Engineer: What surface does the antibody Fv cover on CyaY, the iron-sulfur cluster assembly protein from Betaproteobacteria?

Target: MDEAEFLALAEAVLARLEASIEQAAEAAGVDIDLEPQEGGILKLEFDNRSQIIINRHAAAREIWVAARSGGFHFRSEGEQWVGTRDGAELYAMLSRLISEQAGERVQLLS

Starting design: VH: QVQLQQSGTELVMPGASVKMSCKASGYTFTHTTIHWVKQRPGQGLEWIGSINADTRETSHNEKFKGKATLTVDESSSTAYMQLSSLTSEDSAVYFCSRITQLSFLLDYWGQGTSVTVSS VL: DIVLTQSPAILSVSPGERVSFSCRASQNVRILLHWYQQRTNESPRLIIKYITLLHSGIPSRFSGSGSGTDFTLSINSVESEDIADYYCQQDLSPPWTFGGGTKLELK

Folding the sequences together gives this model.
């Protein structure tokens, strides 16, 4: 996909993630501080002070996730955003990473 | 190539239940969430709810909780909606549509199932 | 719930005229605002996604604009095949909602 199409899709993903994480955290009874930042960055901060940073990388056409357990890169493939190393689906991986750092099961709607 | 094929017209009595189907083909069913939309004659579109074809997680418009039950059969790539305790207010065309985890767009729609509740 | 209000209810135009459809959201929907076309006795069809992007296979005479809470769908030269109902839709948060629709008809 070209850069303009990627930026629109990635902005949509970040907007939905902000809303979805807020809803999923409420449903799970956990407190997650969401901070959108310039340049397509969404930062999550947990009660234990750990963070997850989600951003877009236009040149690579990727969504990048930095979590306590490591860095994850996702690109479009068919109907999904898939991890470039392991093929993991973005929302499933984020649910796992968020759950690990929140200490409670947090499931994103997708 | 992507297709959602819905079951046929239903004529039902008040107080009964009806179960309609939405069969998916031409893509990986479990990569999507199936959404259901109601349209009364001459009216607009109303979202009923959705079901993730992989996890089976559901989300409902509050108006339809208790009215609509959403299920999937992964082996047949088919989503189902059951409407209970039917009244004339339930007479409508019911559409299924899908979103993908890539875009979350209702990009393909079934042809609709017409339900008429006799008075 | 996020309410989408479309105006006007009916647009009457002659072929070749430019037409615009209005959609207002009760709260900020970011870029998660999409437009659908529904011809008589057909299923809805996605035409504009993320406010401004043309869906695959949709003629370039269609365009979308706006931001936040105020959105516009435009057809720069109406053709007879464009006679349909048009709906905006948001998918920022459940319940997902549609506008009430605008009917496009020929004079």
């Amino acid at each position: 996909m070209d850069e303009a199409e990627f930026l629109a899709l990635a902005e949509a993903v970040l907007a939905r993630l902000e809303a979805s994480i807020e809803q999923a955290a409420e449903a799970a009874g956990v407190d997650i501080d969401l901070e959108p930042q310039e340049g397509g960055i969404l930062k999550l901060e947990f009660d234990n002070r750990s963070q997850i940073i989600i951003n877009r990388h236009a040149a690579a056409r990727e969504i990048w996730v930095a979590a306590r357990s490591g860095g994850f890169h996702f690109r479009s493939e068919g109907e999904q955003w898939v991890g470039t190393r392991d093929g993991a689906e973005l929302y499933a991986m984020l649910s796992r990473l968020i759950s690990e750092q929140a200490g409670e099961r947090v499931q994103l709607l997708s | 190539q992507v297709q959602l094929q819905q079951s046929g017209t239903e004529l039902v009595m008040p107080g009964a239940s009806v179960k309609m189907s939405c069969k998916a083909s031409g893509y990986t069913f479990t990569h999507t969430t199936i959404h259901w939309v109601k349209q009364r004659p001459g009216q607009g579109l109303e979202w009923i709810g959705s079901i993730n074809a992989d996890t089976r997680e559901t989300s409902h418009n509050e108006k339809f909780k208790g009215k609509a039950t959403l299920t999937v059969d992964e082996s047949s790539s088919t989503a189902y909606m059951q409407l209970s305790s039917l009244t004339s207010e339930d007479s409508a065309v019911y559409f299924c549509s899908r979103i993908t985890q890539l875009s979350f767009l209702l990009d393909y729609w079934g042809q609709g199932t017409s339900v008429t509740v006799s008075s | 719930d996020i309410v989408l209000t479309q105006s006007p209810a009916i647009l009457s135009v002659s072929p070749g005229e430019r037409v615009s459809f209005s959609c207002r959201a009760s709260q900020n929907v970011r870029i998660l605002l999409h437009w659908y076309q529904q011809r008589t006795n057909e299923s809805p069809r996605l035409i504009i996604k993320y406010i401004t992007l043309l869906h695959s296979g949709i003629p370039s005479r269609f365009s979308g604009s706006g931001s936040g809470t105020d959105f516009t769908l435009s057809i720069n030269s109406v053709e007879s095949e464009d006679i349909a109902d048009y709906y905006c839709q948001q998918d920022l948060s459940p319940p997902w909602t549609f506008g009430g629709g605008t009917k496009l008809e020929l004079k």

Analyst: It covers the helix face carrying Ala12 and Arg16, the strand and loop around Glu79, and the tail ending at Ser110. Numbering is sequential along each chain, and residues without a heavy-chain or light-chain label are the target's. Every structure and every shift in binding here is computed, not measured.

Engineer: Heavy-chain Tyr27 grazes Glu79, while light-chain Leu32 rests on Ala12, Ala15 and Arg16. What is the net effect of heavy-chain Y27V with light-chain L32R?

Analyst: A large predicted loss, with no reliable pose to explain it. Arginine beside Arg16 may be repelled.

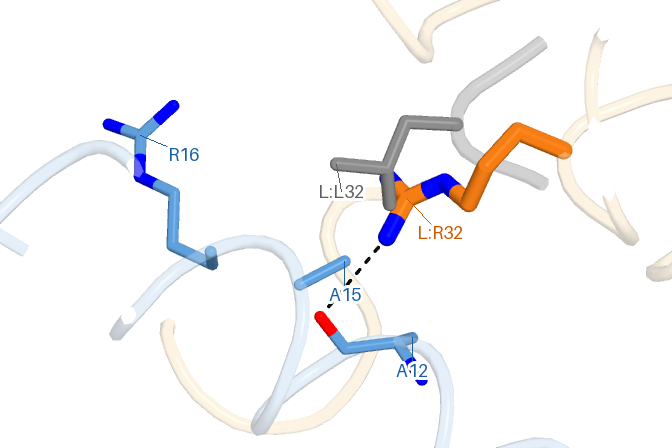
Light-chain L32R by Ala12, Ala15 and Arg16, with the old side chain gray, the new orange and target residues blue. The close-ups each come from a single predicted structure, whose polar contacts are dashed; the text counts only contacts that most of the models share.

Engineer: Heavy-chain Gln101 hydrogen-bonds to Gln80 and Glu79's backbone, and touches Glu89 and Tyr91. Is heavy-chain Q101L worse, paired with L32A at that light-chain helix contact?

Analyst: Yes, it is predicted to be worse. Leucine keeps the backbone bond but cannot bond to Gln80, and alanine leaves the helix. Either could matter.

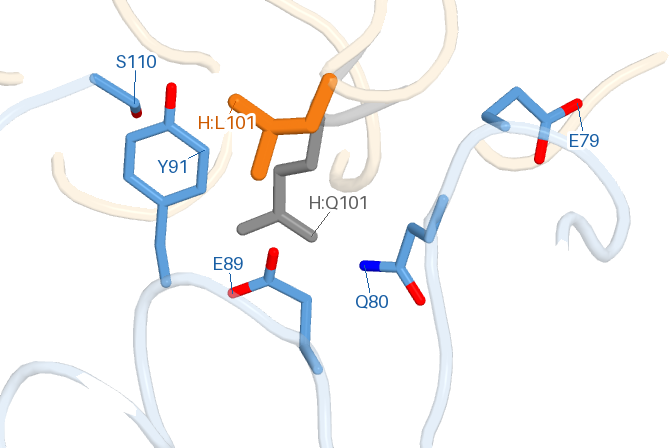
Heavy-chain Q101L near Glu79, Gln80 and Glu89.

Engineer: Heavy-chain Leu102 lies against Ser76, Glu79, Gln80 and Trp81, and heavy-chain Phe104 against Arg16, Tyr91 and Ser110. Say we make L102F and F104I: gain, loss or no change?

Analyst: A large computed loss, without a dependable pose. The added ring may crowd the strand, or the removed one may be missed.

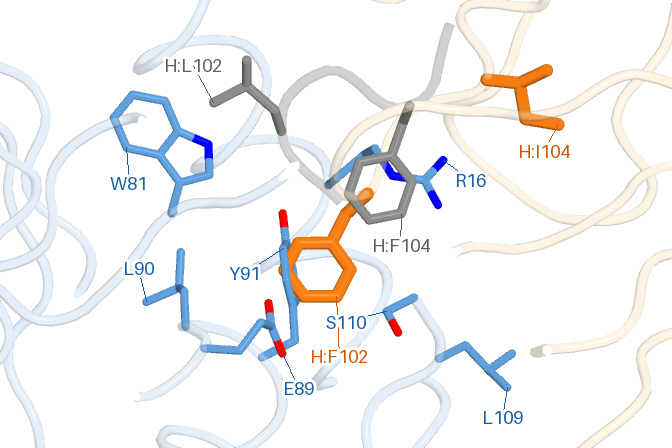
Heavy-chain L102F and F104I, overlaid on the earlier pose, near Arg16, Trp81 and Tyr91.

Engineer: Light-chain Arg30 touches Ala15 and salt-bridges Glu18, beside light-chain Leu32 on the helix. What do R30M and L32A do together?

Analyst: Predicted binding falls sharply. Neither new residue holds a steady contact, so losing both charge pairing and nonpolar packing probably loosens the helix grip.

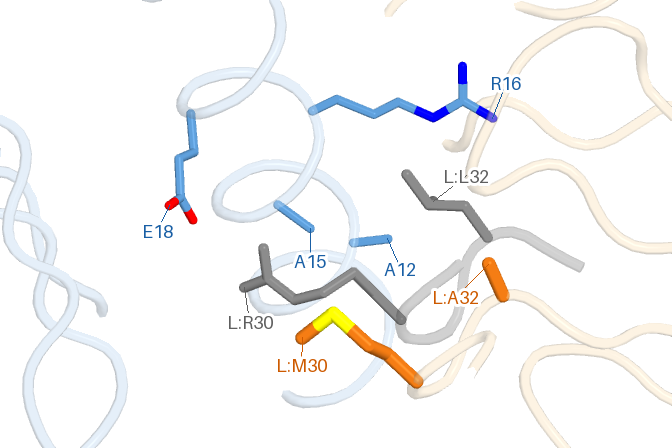
Light-chain R30M and L32A facing Ala12, Ala15, Arg16 and Glu18.

Engineer: Heavy-chain Gln101 bonds to Glu79 and Gln80, and light-chain Ile31 touches Glu11 and Ala12. Is heavy-chain Q101T with light-chain I31W worse?

Analyst: Yes, modelled binding weakens. Threonine touches only Ser110, tryptophan shifts to Ala15, and two heavy-chain hydrogen bonds to Ser110 disappear. The new shapes may unseat both chains.

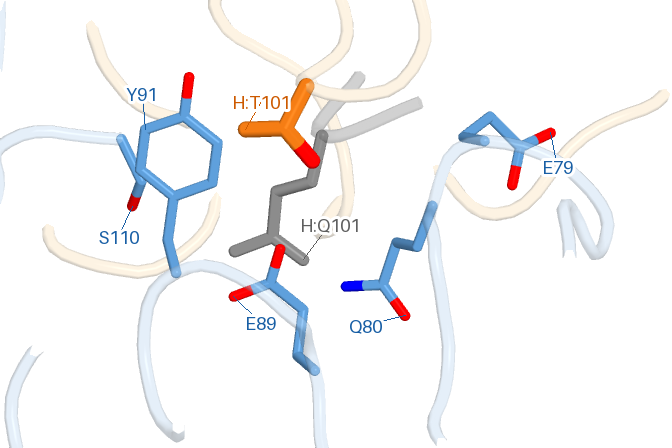
Heavy-chain Q101T near Glu79, Gln80 and Ser110.

Engineer: Heavy-chain Glu57 just brushes Gln107, Leu108 and Leu109, and light-chain Pro94 brushes Gln23. Suppose we make heavy-chain E57L and light-chain P94Y?

Analyst: A predicted gain, and this becomes the working design. Both new side chains meet Leu109, and the leucine also meets Gln107. Covering the tail's nonpolar surface probably helps, though heavy-chain Arg98 also gains a salt bridge to Glu79.

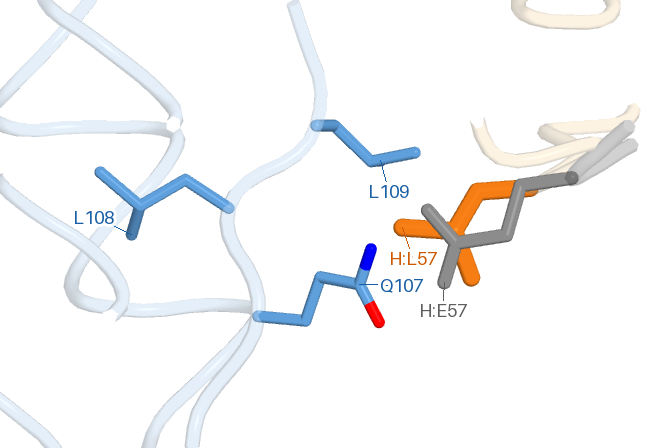
Heavy-chain E57L beside Gln107, Leu108 and Leu109.

Engineer: Heavy-chain Phe104 now touches Val13, Arg16 and Tyr91, and light-chain Ile31 touches Ala8 and Glu11. What is the net effect of heavy-chain F104Y with light-chain I31T?

Analyst: A computed loss. Tyrosine adds a backbone hydrogen bond with Arg16 but leaves Val13, and threonine keeps only Glu11. Polar groups may suit these nonpolar contacts poorly.

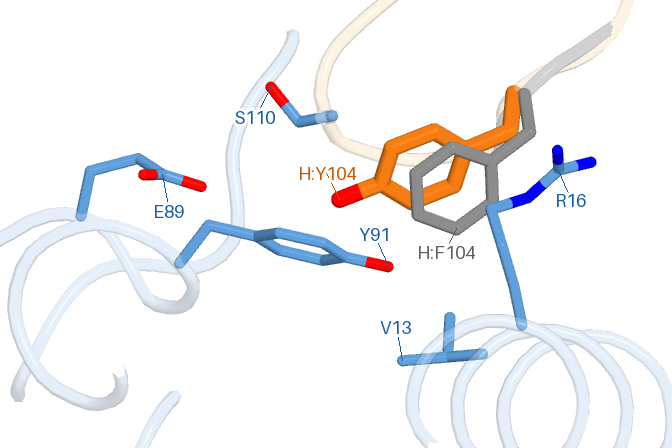
Heavy-chain F104Y near Val13, Arg16 and Tyr91.

Engineer: Heavy-chain His31 hydrogen-bonds to Glu79 and touches Gln80, while heavy-chain Gln101 bonds to both and touches Glu89. Are H31Y and Q101D worse?

Analyst: Yes, far worse in the prediction. Tyrosine keeps only Gln80. Aspartate bonds to Ser110 but sits close to Glu89, where like charges probably repel.

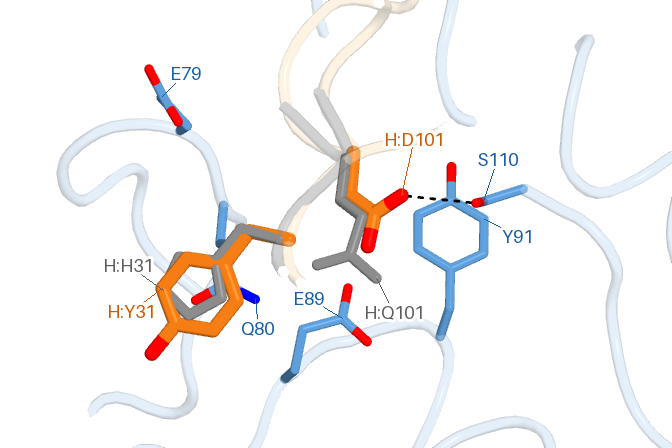
Heavy-chain H31Y and Q101D near Glu79, Gln80 and Glu89.

Engineer: Say we swap heavy-chain His31, on Glu79 and Gln80, and heavy-chain Leu57, on Gln107 and Leu109. Do H31V and L57N gain or lose?

Analyst: They are expected to lose. Valine's side chain cannot hydrogen-bond and drops Glu79, while asparagine drops Gln107 and is probably a poorer partner for Leu109.

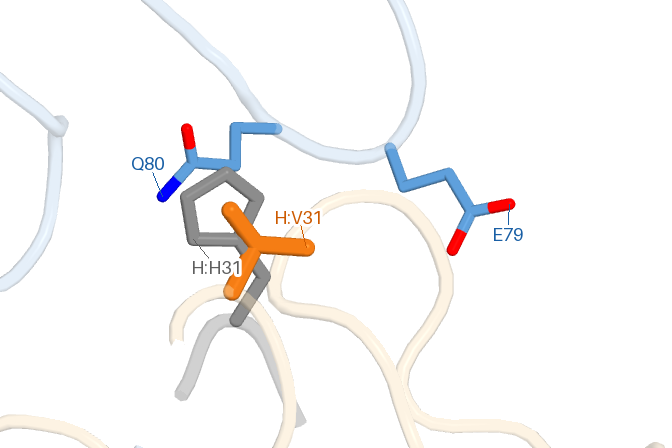
Heavy-chain H31V beside Glu79 and Gln80.

Engineer: What is the net effect of heavy-chain H31K and F104L, replacing the histidine bonded to Glu79 and the ring against Val13, Arg16 and Tyr91?

Analyst: A predicted loss. Despite its charge, lysine touches only Gln80, and leucine gives up Tyr91. Ring shape may matter at both sites.

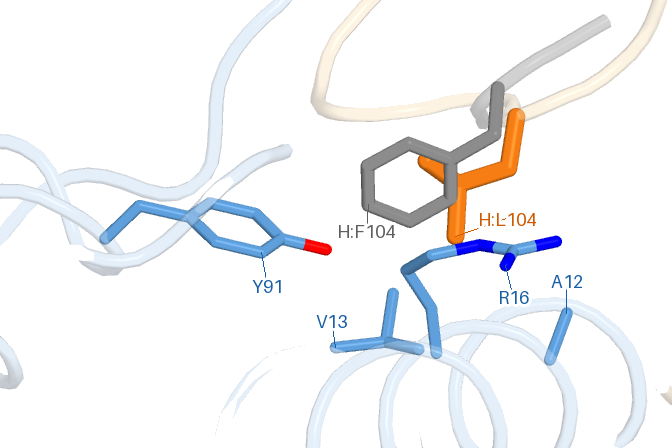
Heavy-chain F104L near Val13, Arg16 and Tyr91.

Engineer: With those same starting contacts, are heavy-chain H31T and F104L worse than the working design?

Analyst: Yes, computed binding declines. Threonine also misses Glu79, and leucine again misses Tyr91. Either gap could explain it.

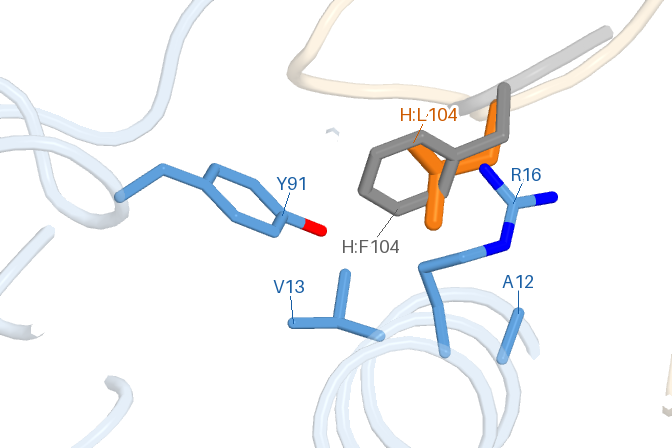
Heavy-chain F104L with Ala12, Val13, Arg16 and Tyr91.

Engineer: Light-chain Ile31 touches Ala8 and Glu11, and light-chain Leu32 touches Ala12. Say we make I31S and L32M?

Analyst: A modelled loss. Methionine keeps Ala12 and adds Arg16, but serine only skims Glu11, plausibly leaving the helix less covered.

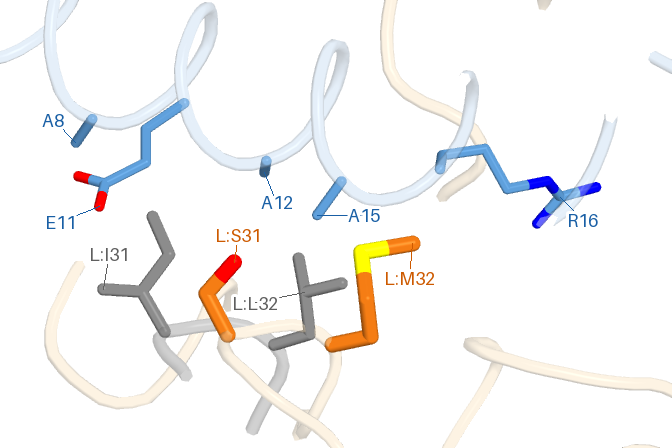
Light-chain I31S and L32M along Ala8, Glu11, Ala12 and Arg16.

Engineer: Heavy-chain Gln101 bonds to Gln80 and touches Glu89, heavy-chain Leu102 lies along Ser76 and Glu79 to Trp81, and both backbones bond to Glu79. What do Q101K and L102V do?

Analyst: They give a predicted gain and carry forward into the working design. Valine keeps leucine's contacts, and its branched shape suits strand-like pairing. Lysine leaves Gln80 but meets Glu89, Tyr91 and Ser110. Its charge may suit Glu89, though no salt bridge appears and neither swap is isolated.

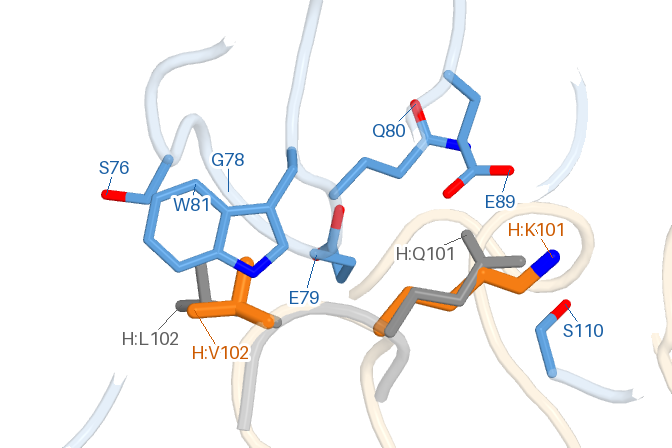
Heavy-chain Q101K and L102V near Glu79, Trp81 and Glu89.

Engineer: Heavy-chain Phe104 now rests on Arg16, Tyr91 and Ser110, and light-chain Ser93 grazes Gln23. Is heavy-chain F104L with light-chain S93A worse?

Analyst: Yes, much worse by prediction. Leucine settles on Ala12, Val13 and Arg16, alanine has no lasting contact, and two heavy-chain hydrogen bonds to Ser110 vanish. Heavy-chain Lys101 now salt-bridges Glu89, apparently too little to offset the ring's lost reach.

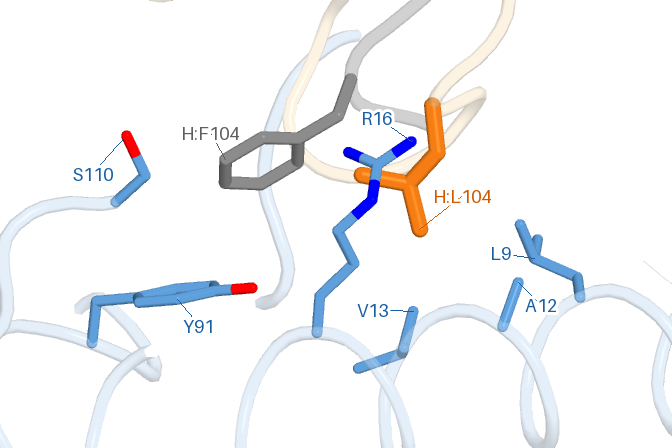
Heavy-chain F104L near Ala12, Arg16, Tyr91 and Ser110.

Engineer: Heavy-chain His31 lies against Glu79 and Gln80. Say we combine heavy-chain H31G with light-chain S93A, at that faint Gln23 contact?

Analyst: An expected loss. Glycine hardly reaches Glu79 or Gln80, and alanine again holds nothing steadily. The missing histidine packing is a plausible cause.

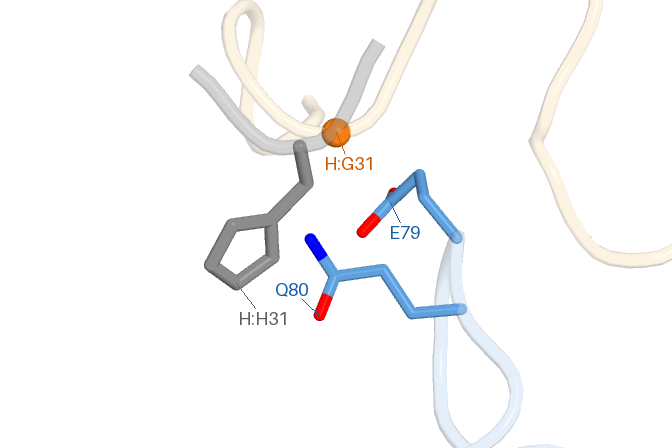
Heavy-chain H31G beside Glu79 and Gln80.

Engineer: Which design comes out best overall?

Analyst: The one with heavy-chain E57L, Q101K and L102V plus light-chain P94Y. It has a confidently modelled interface and is predicted to bind better than the start.

Final design: VH: QVQLQQSGTELVMPGASVKMSCKASGYTFTHTTIHWVKQRPGQGLEWIGSINADTRLTSHNEKFKGKATLTVDESSSTAYMQLSSLTSEDSAVYFCSRITKVSFLLDYWGQGTSVTVSS VL: DIVLTQSPAILSVSPGERVSFSCRASQNVRILLHWYQQRTNESPRLIIKYITLLHSGIPSRFSGSGSGTDFTLSINSVESEDIADYYCQQDLSYPWTFGGGTKLELK

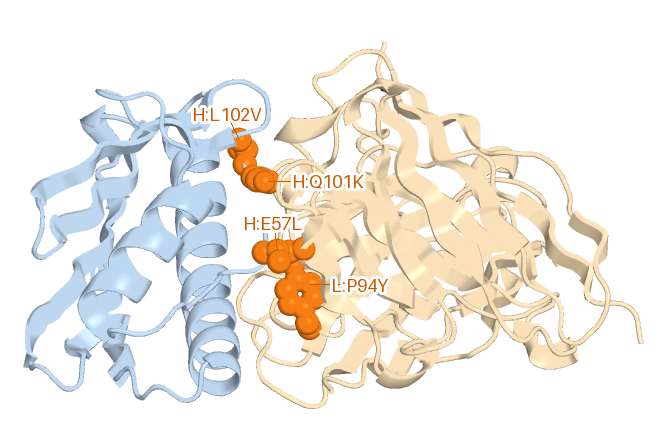
The final complex, target pale blue and binder pale orange, with changed side chains as orange spheres.

Engineer: What does this target want from a binder?

Analyst: Every round pairs swaps, so individual preferences are inferences. Along Glu79 to Trp81, the predictions favor heavy-chain backbone bonding through Lys101 and Val102, with heavy-chain His31 alongside. They favor heavy-chain Phe104 spanning Arg16 and Tyr91. The helix suits aliphatic light-chain Ile31 and Leu32, plus positive light-chain Arg30 for Glu18. The tail suits heavy-chain Leu57 on Gln107 and light-chain Tyr94 on Leu109, with heavy-chain Thr33 and Asn52 hydrogen-bonding to Ser110.

The predictions disfavor negative charge near Glu89, arginine at light-chain 32, small residues against the helix, a bulky ring at heavy-chain 102, and the replacements tried for heavy-chain His31 and Phe104.